# Shaping an antibody against a DUF3572 family protein

Our target is a DUF3572 family protein from Hyphomicrobiales: MLKRRPEMPPAEAIGAKALSFLAGDMERLGRFLALSGLEPRTIRDAARDTSFLPAVLDYVLGDERLLFEFVEAEGLPPEAVSRARRELAPEQSSDD

We start from this antibody Fv, numbered sequentially along each chain: VH: QVQLVQSGAEVKKPGASVKVSCKASGYTFTRYNMHWVRQAPGQGLEWMGRINTRLGGTKYAPRLQDRVTMTRDTSTSTVYMELSSLRSEDTAVYYCARMPNRNFFLTNGKVYWGQGTTVTVSS VL: DVVMTQSPLSLPVTLGQPASISCKSSQSLLDSDGYTYLNWFQQRPGQSPRRLIYKVSNRSSGVPDRFSGSGSGTDFTLKISRVEAEDVGVYYCMQSTINTDTFGQGTRLEIK

Modelled complex:
Amino acid sequence: MLKRRPEMPPAEAIGAKALSFLAGDMERLGRFLALSGLEPRTIRDAARDTSFLPAVLDYVLGDERLLFEFVEAEGLPPEAVSRARRELAPEQSSDD
Amino acid sequence: QVQLVQSGAEVKKPGASVKVSCKASGYTFTRYNMHWVRQAPGQGLEWMGRINTRLGGTKYAPRLQDRVTMTRDTSTSTVYMELSSLRSEDTAVYYCARMPNRNFFLTNGKVYWGQGTTVTVSS
Amino acid sequence: DVVMTQSPLSLPVTLGQPASISCKSSQSLLDSDGYTYLNWFQQRPGQSPRRLIYKVSNRSSGVPDRFSGSGSGTDFTLKISRVEAEDVGVYYCMQSTINTDTFGQGTRLEIK
Repeated sequence: MLKRRPEMPPAEAIGAKALSFLAGDMERLGRFLALSGLEPRTIRDAARDTSFLPAVLDYVLGDERLLFEFVEAEGLPPEAVSRARRELAPEQSSDD
Repeated sequence: QVQLVQSGAEVKKPGASVKVSCKASGYTFTRYNMHWVRQAPGQGLEWMGRINTRLGGTKYAPRLQDRVTMTRDTSTSTVYMELSSLRSEDTAVYYCARMPNRNFFLTNGKVYWGQGTTVTVSS
Repeated sequence: DVVMTQSPLSLPVTLGQPASISCKSSQSLLDSDGYTYLNWFQQRPGQSPRRLIYKVSNRSSGVPDRFSGSGSGTDFTLKISRVEAEDVGVYYCMQSTINTDTFGQGTRLEIK
């Protein structure tokens, strides 16, 4: 039986894990860069700048298959990613 | 409550440039890409490109990529589309559009359009 | 460059009868993520376009169930089971790749 974590990781850690998940697979990384309109060399600089992490989480949240692959790989509930995103860059009061 | 409000109509001569603005409100500006689509009189829709509003990255239609530039200002929740070296065939209504994310899980299924900006290029 | 070709370009239909619009792409629209990003838009006279269908067959919010989409690969179809007067307008398919989007040339639906 898989052991459950008693508390969820900090939002920044979830963001960093999502970035590492994208960067660890050439296909995932290439898609992220193409859909974001970024050049390949910017990913390394982005890993140094925590302000980039909200964009990474928005990208993951916008792709249902990717989101489930990520949360399954990390042992996270799906709502953990949306909560981390909100904590890193709080939204305006209106909807999506 | 989502609104996209575009700048007013423009009349330009061939060879000039035009810059159209699109001010967004009613949602978190940096969570959604903004697209530009144009429609010449009596013609169909033509996708011009998109901008990632948080990161500023862009993708352009190949036909236009040497003449179009899209930018954004996150402090004013505004995107801009600039088209240079205008020709008469660039006469069109230009729309900004907020497209949903590509994935079904977060897709609300709705596209929000600006009111359109008429650009007339005449010699 | 992905080219989207619609047929017919003009579609006169009797009220209450079915309508069918074909859209063909110059290359497969099956993405490496397993989804097909093929959309259908409706533009009523004097209005902004609205999305009817996304990912081939999913109806957008508020779209009546008389609209349905189908297809795979390069061949896609929009069907209206019973045309109503409010359905007059131009219909566009649109593909989305990770790089670019492309509209078809449009199909004008008219009541005859």

Every structure and binding effect here is a computer model's presumably sensible guess, and none has been measured.

## The heavy-chain CDR-H2 loop

Let's begin by changing heavy-chain asparagine 52 to glutamine, where the asparagine just grazes the target's Ser36. This is predicted to impair binding severely. No reliable pose emerges, so we can only suspect that the longer amide lacks room. The starting design remains our incumbent, the best so far, on which each variant is built.

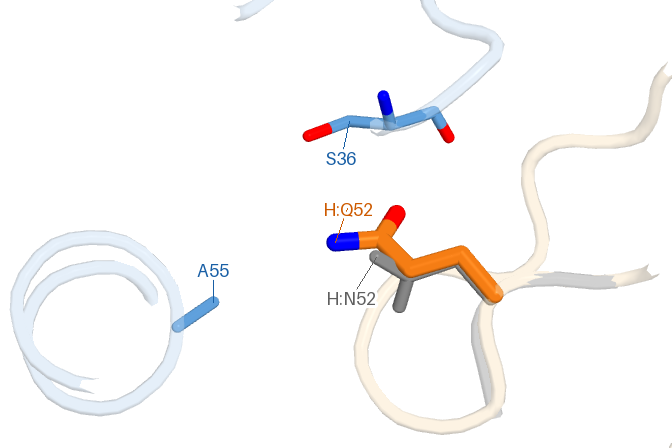
Heavy-chain asparagine 52 (gray) to glutamine (orange), overlaid near target Ser36 and Ala55 (blue). Each close-up shows one of several predicted models, with close polar atoms joined by dashes; the text follows the consensus of the predictions, so the two can differ.

Now take heavy-chain arginine 50 to valine and leucine 55 to tyrosine. The arginine hydrogen-bonds to the backbone of target Ala34, and the leucine nestles against target Leu38, Phe52 and Ala55. Predicted binding falls sharply, and the complex is uncertain. Either the missing hydrogen-bond donor or a bulky ring in that hydrophobic patch could be responsible.

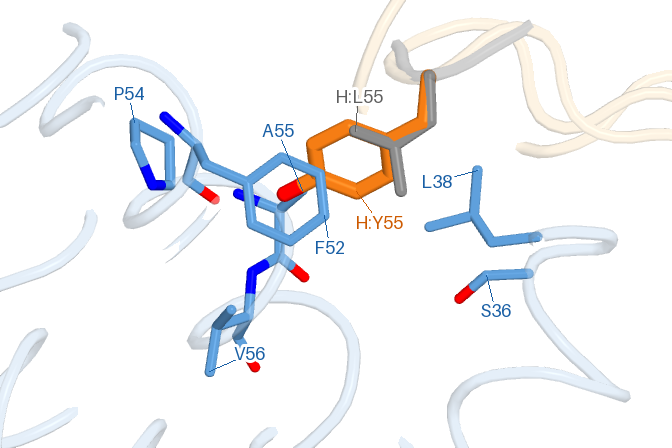
Heavy-chain leucine 55 to tyrosine, overlaid near target Leu38, Phe52 and Ala55.

## CDR-H3 and the surrounding loops

We pair heavy-chain asparagine 103 to phenylalanine with light-chain tyrosine 35 to phenylalanine. The asparagine lies against target Gly62 and Asp63, sharing a backbone hydrogen bond with the glycine; the tyrosine brushes target Glu64 and Arg65. The pair is predicted to impair binding greatly. Without a dependable pose, we can only guess that this charged stretch prefers polar neighbors.

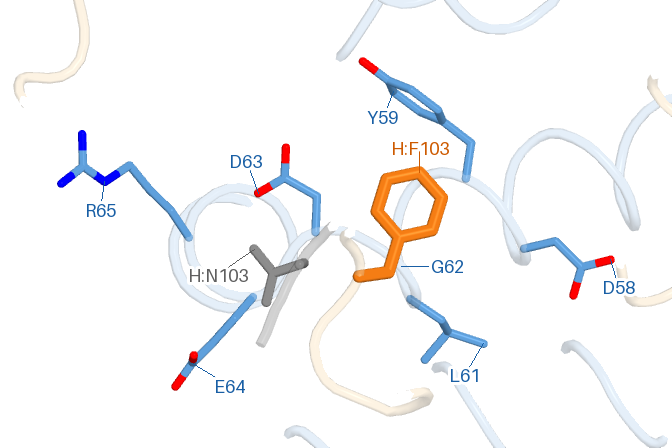
Heavy-chain asparagine 103 to phenylalanine, overlaid near target Gly62 and Asp63.

Next come heavy-chain arginine 31 to lysine, in CDR-H1, and light-chain isoleucine 98 to proline, in CDR-L3. The arginine forms salt bridges with target Asp58 and Glu91 but sits near the target's positive Arg85; the isoleucine rests on target Ala34 and Leu35. This variant is predicted to improve binding and becomes the incumbent. The lysine only grazes target Asp95, the proline keeps Leu35, and heavy-chain Arg54 takes over the bridge to Glu91. Less repulsion or a stiffer loop may outweigh the hydrogen bonds that CDR-H1 loses to the target's tail.

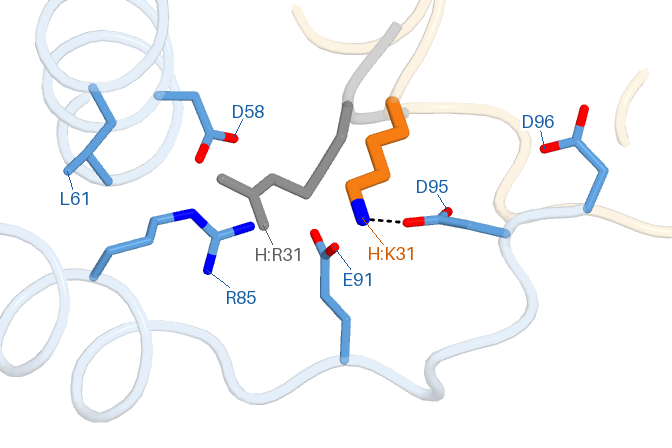
Heavy-chain arginine 31 to lysine, with target Asp58, Arg85, Glu91 and Asp95.

What about heavy-chain proline 100 to aspartate, at a CDR-H3 position with no lasting target contact? Predicted binding improves, so we carry it forward. The aspartate makes no lasting contact either, but heavy-chain Phe104 now meets target Asp58, while heavy-chain Asn103 eases off target Gly62. The effect is probably indirect, through loop shape.

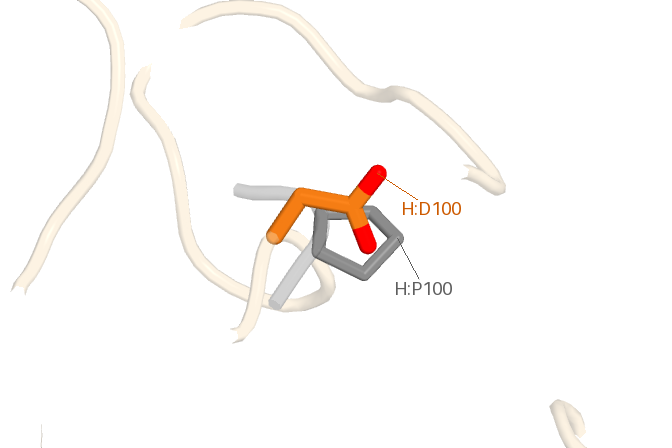
Heavy-chain proline 100 to aspartate, with no target residue close enough to draw.

We then change heavy-chain lysine 31 to asparagine and glycine 57 to serine. The lysine has no steady partner, and the glycine skims target Ser36, Gly37 and Leu38. Modelled binding is badly impaired, with no trustworthy pose. Perhaps that target loop leaves no space for a side chain, though either mutation could be responsible.

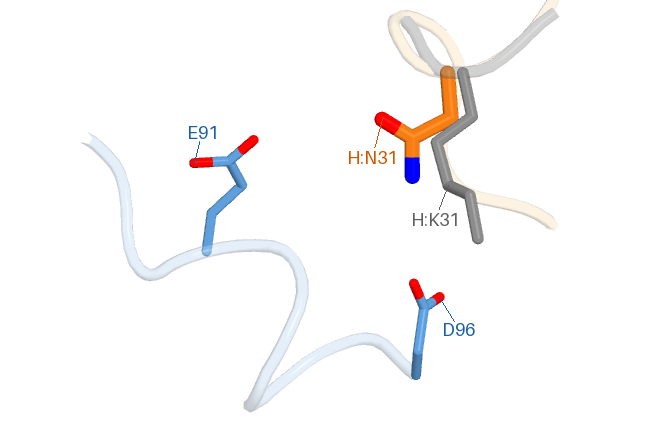
Heavy-chain lysine 31 to asparagine, overlaid near target Glu91 and Asp96.

## Around the target's Arg31

In CDR-L1, consider light-chain aspartate 33 to glutamate and glycine 34 to tryptophan. The aspartate forms a salt bridge with target Arg31, while the glycine scarcely reaches target Arg65. Together they are predicted to impair binding. The tryptophan leans on Arg31, but that bridge and a hydrogen bond from light-chain Ser32 disappear, and the glutamate approaches the target's negative Glu27. Added packing seems a poor trade for matched charges.

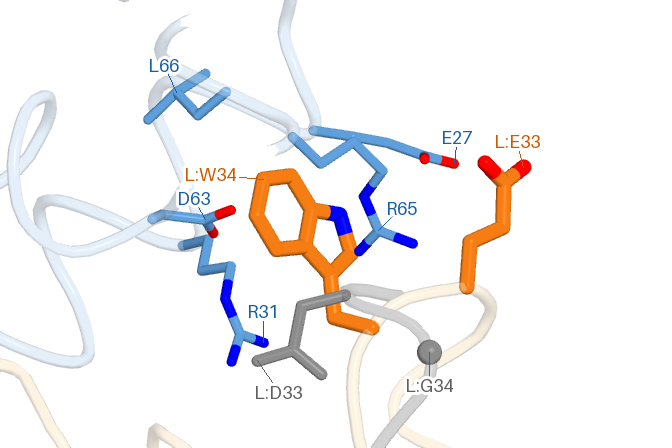
Light-chain aspartate 33 to glutamate and glycine 34 to tryptophan, with target Glu27, Arg31 and Arg65.

Now try heavy-chain arginine 102 to tyrosine. This arginine touches target Leu35 and sits near the like-charged target Arg31. The prediction is much weaker binding. The tyrosine keeps Leu35 and removes the repulsion, so the local contacts don't explain it. Heavy-chain Phe104 does lose target Asp58, which may signal a disturbed loop.

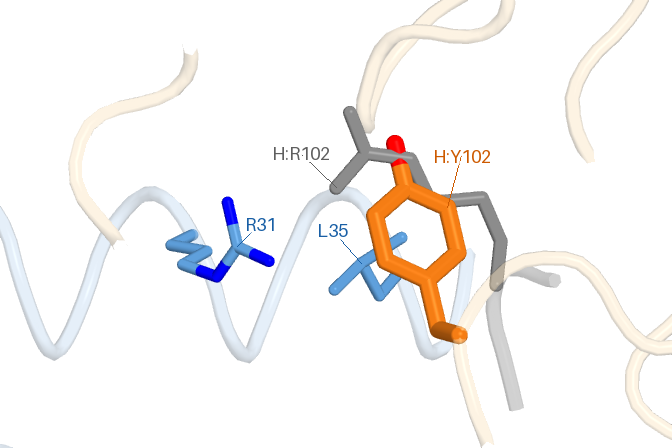
Heavy-chain arginine 102 to tyrosine, with target Arg31 and Leu35.

## The hydrophobic patch and its edges

Here we change heavy-chain leucine 55 to glutamate and glycine 57 to histidine. The leucine covers target Leu38, Phe52 and Ala55, and the glycine skirts the loop around target Gly37. This is predicted to impair binding heavily, and the pose is unresolved. Burying a charge and crowding the loop are both plausible costs.

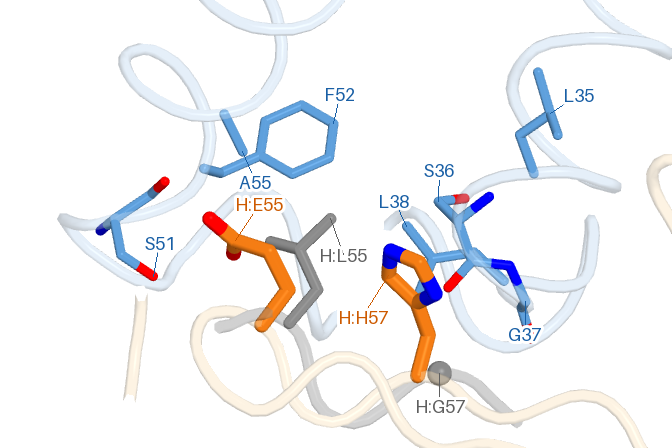
Heavy-chain leucine 55 to glutamate and glycine 57 to histidine, overlaid near target Gly37, Leu38 and Phe52.

Our next variant combines heavy-chain arginine 54 to alanine with light-chain asparagine 99 to leucine. The arginine contacts target Ser51 and Ala55 and bridges to Glu91, close to Arg85; the asparagine brushes target Ala34. Predicted binding is essentially unchanged, and the incumbent stays. Both replacements touch the target only lightly. Losing the bridge may be offset by relief from repulsion.

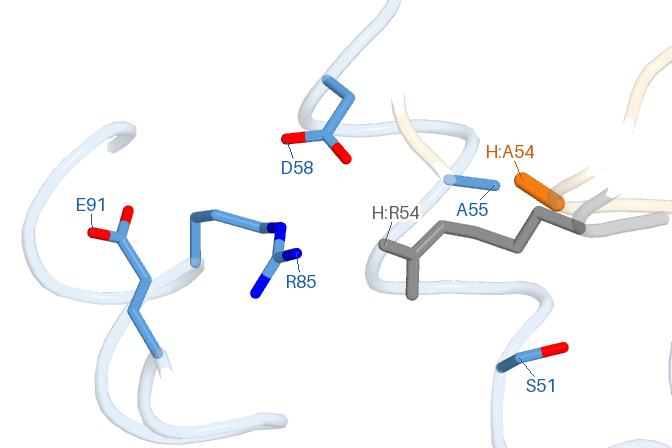
Heavy-chain arginine 54 to alanine, with target Ser51, Ala55, Arg85 and Glu91.

Suppose we change heavy-chain leucine 55 to glutamine and light-chain proline 98 to leucine. The old residues sit on the target's Phe52 patch and Leu35, respectively. Computed binding suffers greatly, leaving no convincing pose. A polar amide may suit the patch poorly, and CDR-L3 may miss its proline.

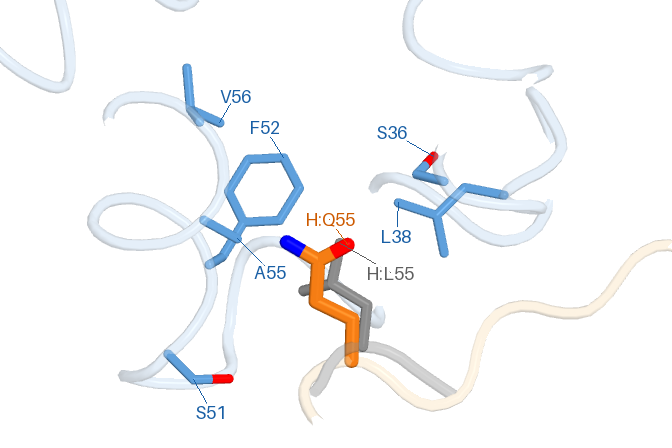
Heavy-chain leucine 55 to glutamine, overlaid near target Leu38, Phe52 and Ala55.

## The light-chain loops

Take light-chain proline 98 to serine on its own, replacing the ring that rests on target Leu35. This is predicted to impair binding severely. The pose is uncertain, but serine presumably supplies neither the nonpolar surface nor the backbone restraint.

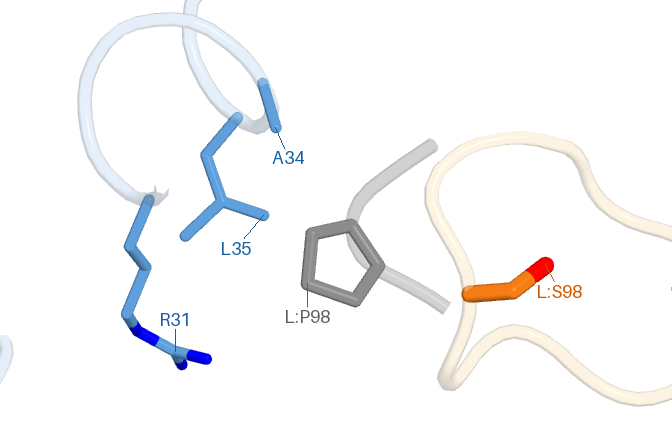
Light-chain proline 98 to serine, overlaid near target Ala34 and Leu35.

We next combine heavy-chain glycine 57 to methionine with light-chain aspartate 33 to asparagine. The glycine skims the target's Gly37 loop, and the aspartate pairs with target Arg31. Expected binding drops steeply, with no reliable structure to inspect. Crowding, the missing negative charge, or both could explain it.

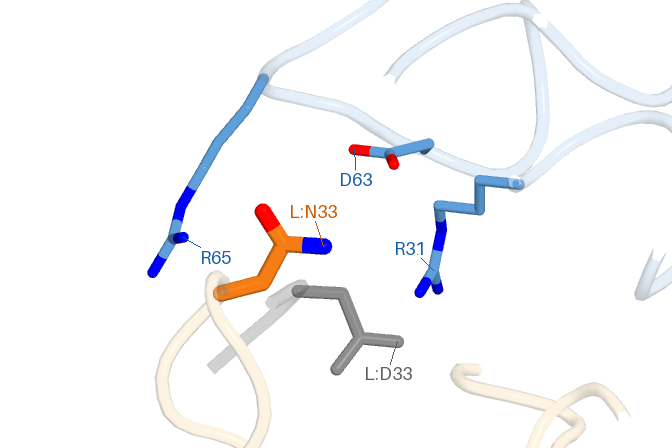
Light-chain aspartate 33 to asparagine, overlaid near target Arg31, Asp63 and Arg65.

What if we return light-chain proline 98 to isoleucine, at its contact with target Leu35? The reversal is predicted to impair binding. Yet isoleucine touches more of the target, reaching Arg31, Ala34 and Leu35. Since it fares better than serine, nonpolar contact probably helps, with proline's rigidity adding something further.

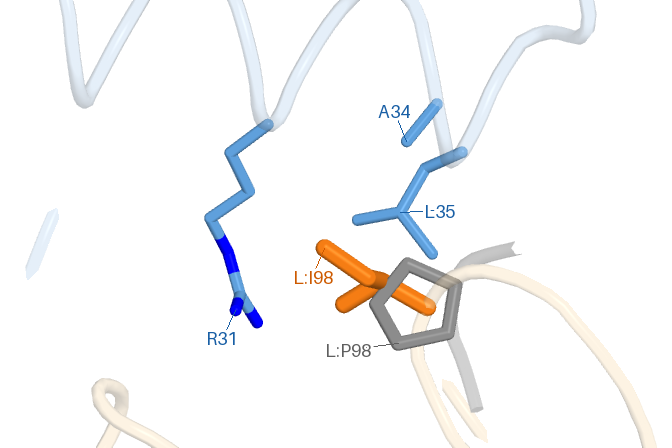
Light-chain proline 98 to isoleucine, with target Arg31, Ala34 and Leu35.

## CDR-H2 and the wider interface

Consider heavy-chain leucine 55 to phenylalanine alone, where leucine meets target Leu38, Phe52 and Ala55. A large loss of binding is predicted. The ring keeps those partners and adds target Phe32 and Ser36, while heavy-chain Lys59 loses target Gly37. The extra bulk may displace the loop, suggesting that shape matters alongside hydrophobicity.

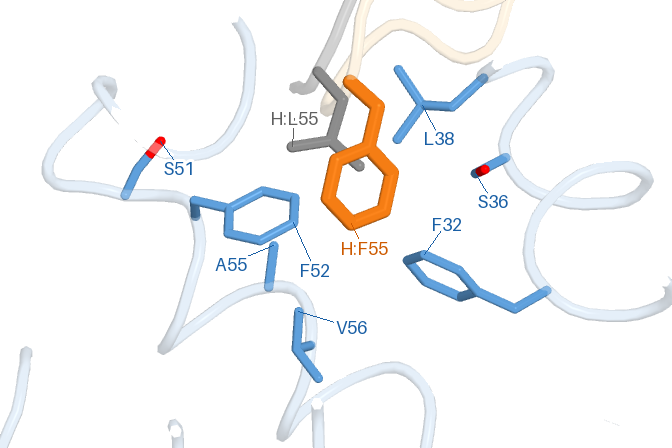
Heavy-chain leucine 55 to phenylalanine, with target Phe32, Ser36, Leu38 and Phe52.

Now we pair heavy-chain lysine 59 to isoleucine with light-chain aspartate 31 to tyrosine. The lysine lies along target Ala34 and Gly37; the aspartate forms a salt bridge with target Arg31. These mutations are predicted to impair binding strongly. Isoleucine keeps the lysine's partners, but tyrosine merely leans on Arg31, which also loses its hydrogen bond from light-chain Ser32. Those polar losses are the likelier cause, though neither mutation is tested alone.

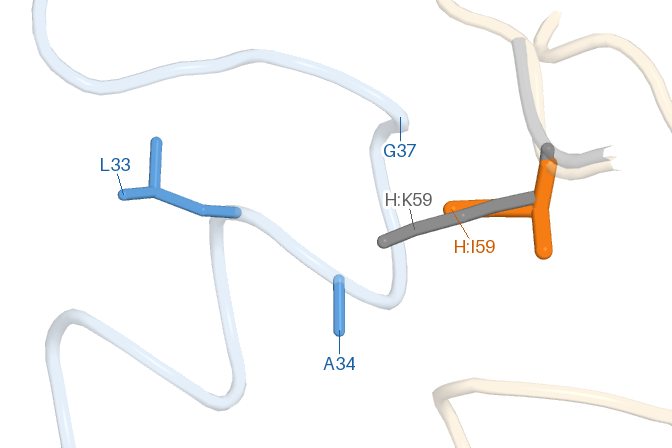
Heavy-chain lysine 59 to isoleucine, with target Leu33, Ala34 and Gly37.

Let's change heavy-chain arginine 54 to glycine and phenylalanine 105 to arginine. The old arginine touches target Ser51 and Ala55 and pairs with Glu91 near Arg85; the phenylalanine grazes target Asp58. This variant is predicted to improve binding, and we keep both mutations. The pose shifts: the glycine's backbone hydrogen-bonds to Ser51, and the new arginine brushes target Gly62 and Asp63. Heavy-chain Lys31 now reaches Asp58 and bridges to Glu91, while heavy-chain Tyr27 gains a backbone hydrogen bond to target Gln92. The benefit may come from this reseating, which we can't assign to either mutation.

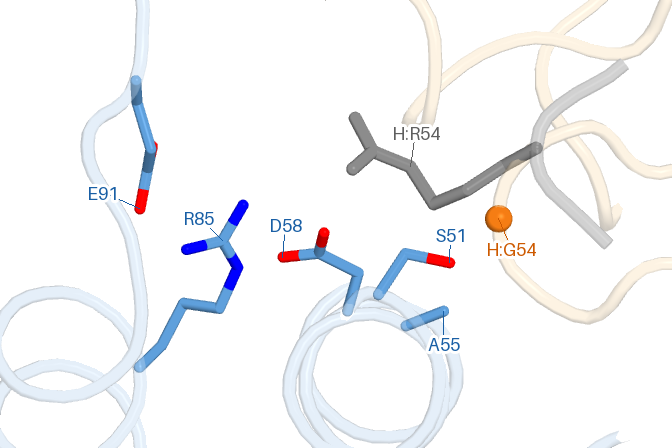
Heavy-chain arginine 54 to glycine, with target Ser51, Ala55, Arg85 and Glu91.

## The whole interface

That incumbent is our best design, with a confidently modelled interface and far better predicted binding than the start. It carries heavy-chain Lys31, Gly54, Asp100 and Arg105, plus light-chain Pro98.

Here is its sequence: VH: QVQLVQSGAEVKKPGASVKVSCKASGYTFTKYNMHWVRQAPGQGLEWMGRINTGLGGTKYAPRLQDRVTMTRDTSTSTVYMELSSLRSEDTAVYYCARMDNRNFRLTNGKVYWGQGTTVTVSS VL: DVVMTQSPLSLPVTLGQPASISCKSSQSLLDSDGYTYLNWFQQRPGQSPRRLIYKVSNRSSGVPDRFSGSGSGTDFTLKISRVEAEDVGVYYCMQSTPNTDTFGQGTRLEIK

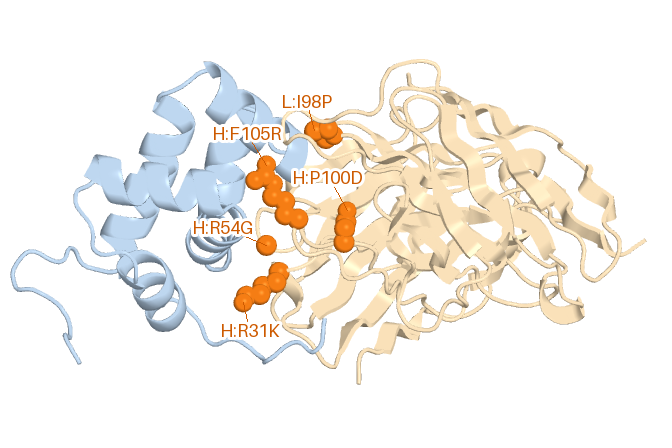
The final complex, with the target pale blue, the binder pale orange and side chains that differ from the start as orange spheres.

So what does this target want? The predictions favor leucine at heavy-chain 55 for the hydrophobic patch around target Phe52, and proline at light-chain 98 against target Ala34 and Leu35. They also favor short acidic side chains at light-chain 31 and 33, holding target Arg31 with help from light-chain Ser32, although that evidence comes from paired mutations.

Among the supporting heavy-chain positions, they favor asparagine at 52 beside target Ser36, arginine at 102, now against target Asp58, and aspartate at 100, probably for loop shape. Less certainly, they favor keeping heavy-chain Arg50, Gly57 and Asn103, while position 54 can be small.

They argue against polar or aromatic replacements for heavy-chain Leu55, extra bulk along the target's Gly37 loop, and giving up the salt bridges to target Arg31. And remember that a side chain can touch more of this target while predicted binding gets worse.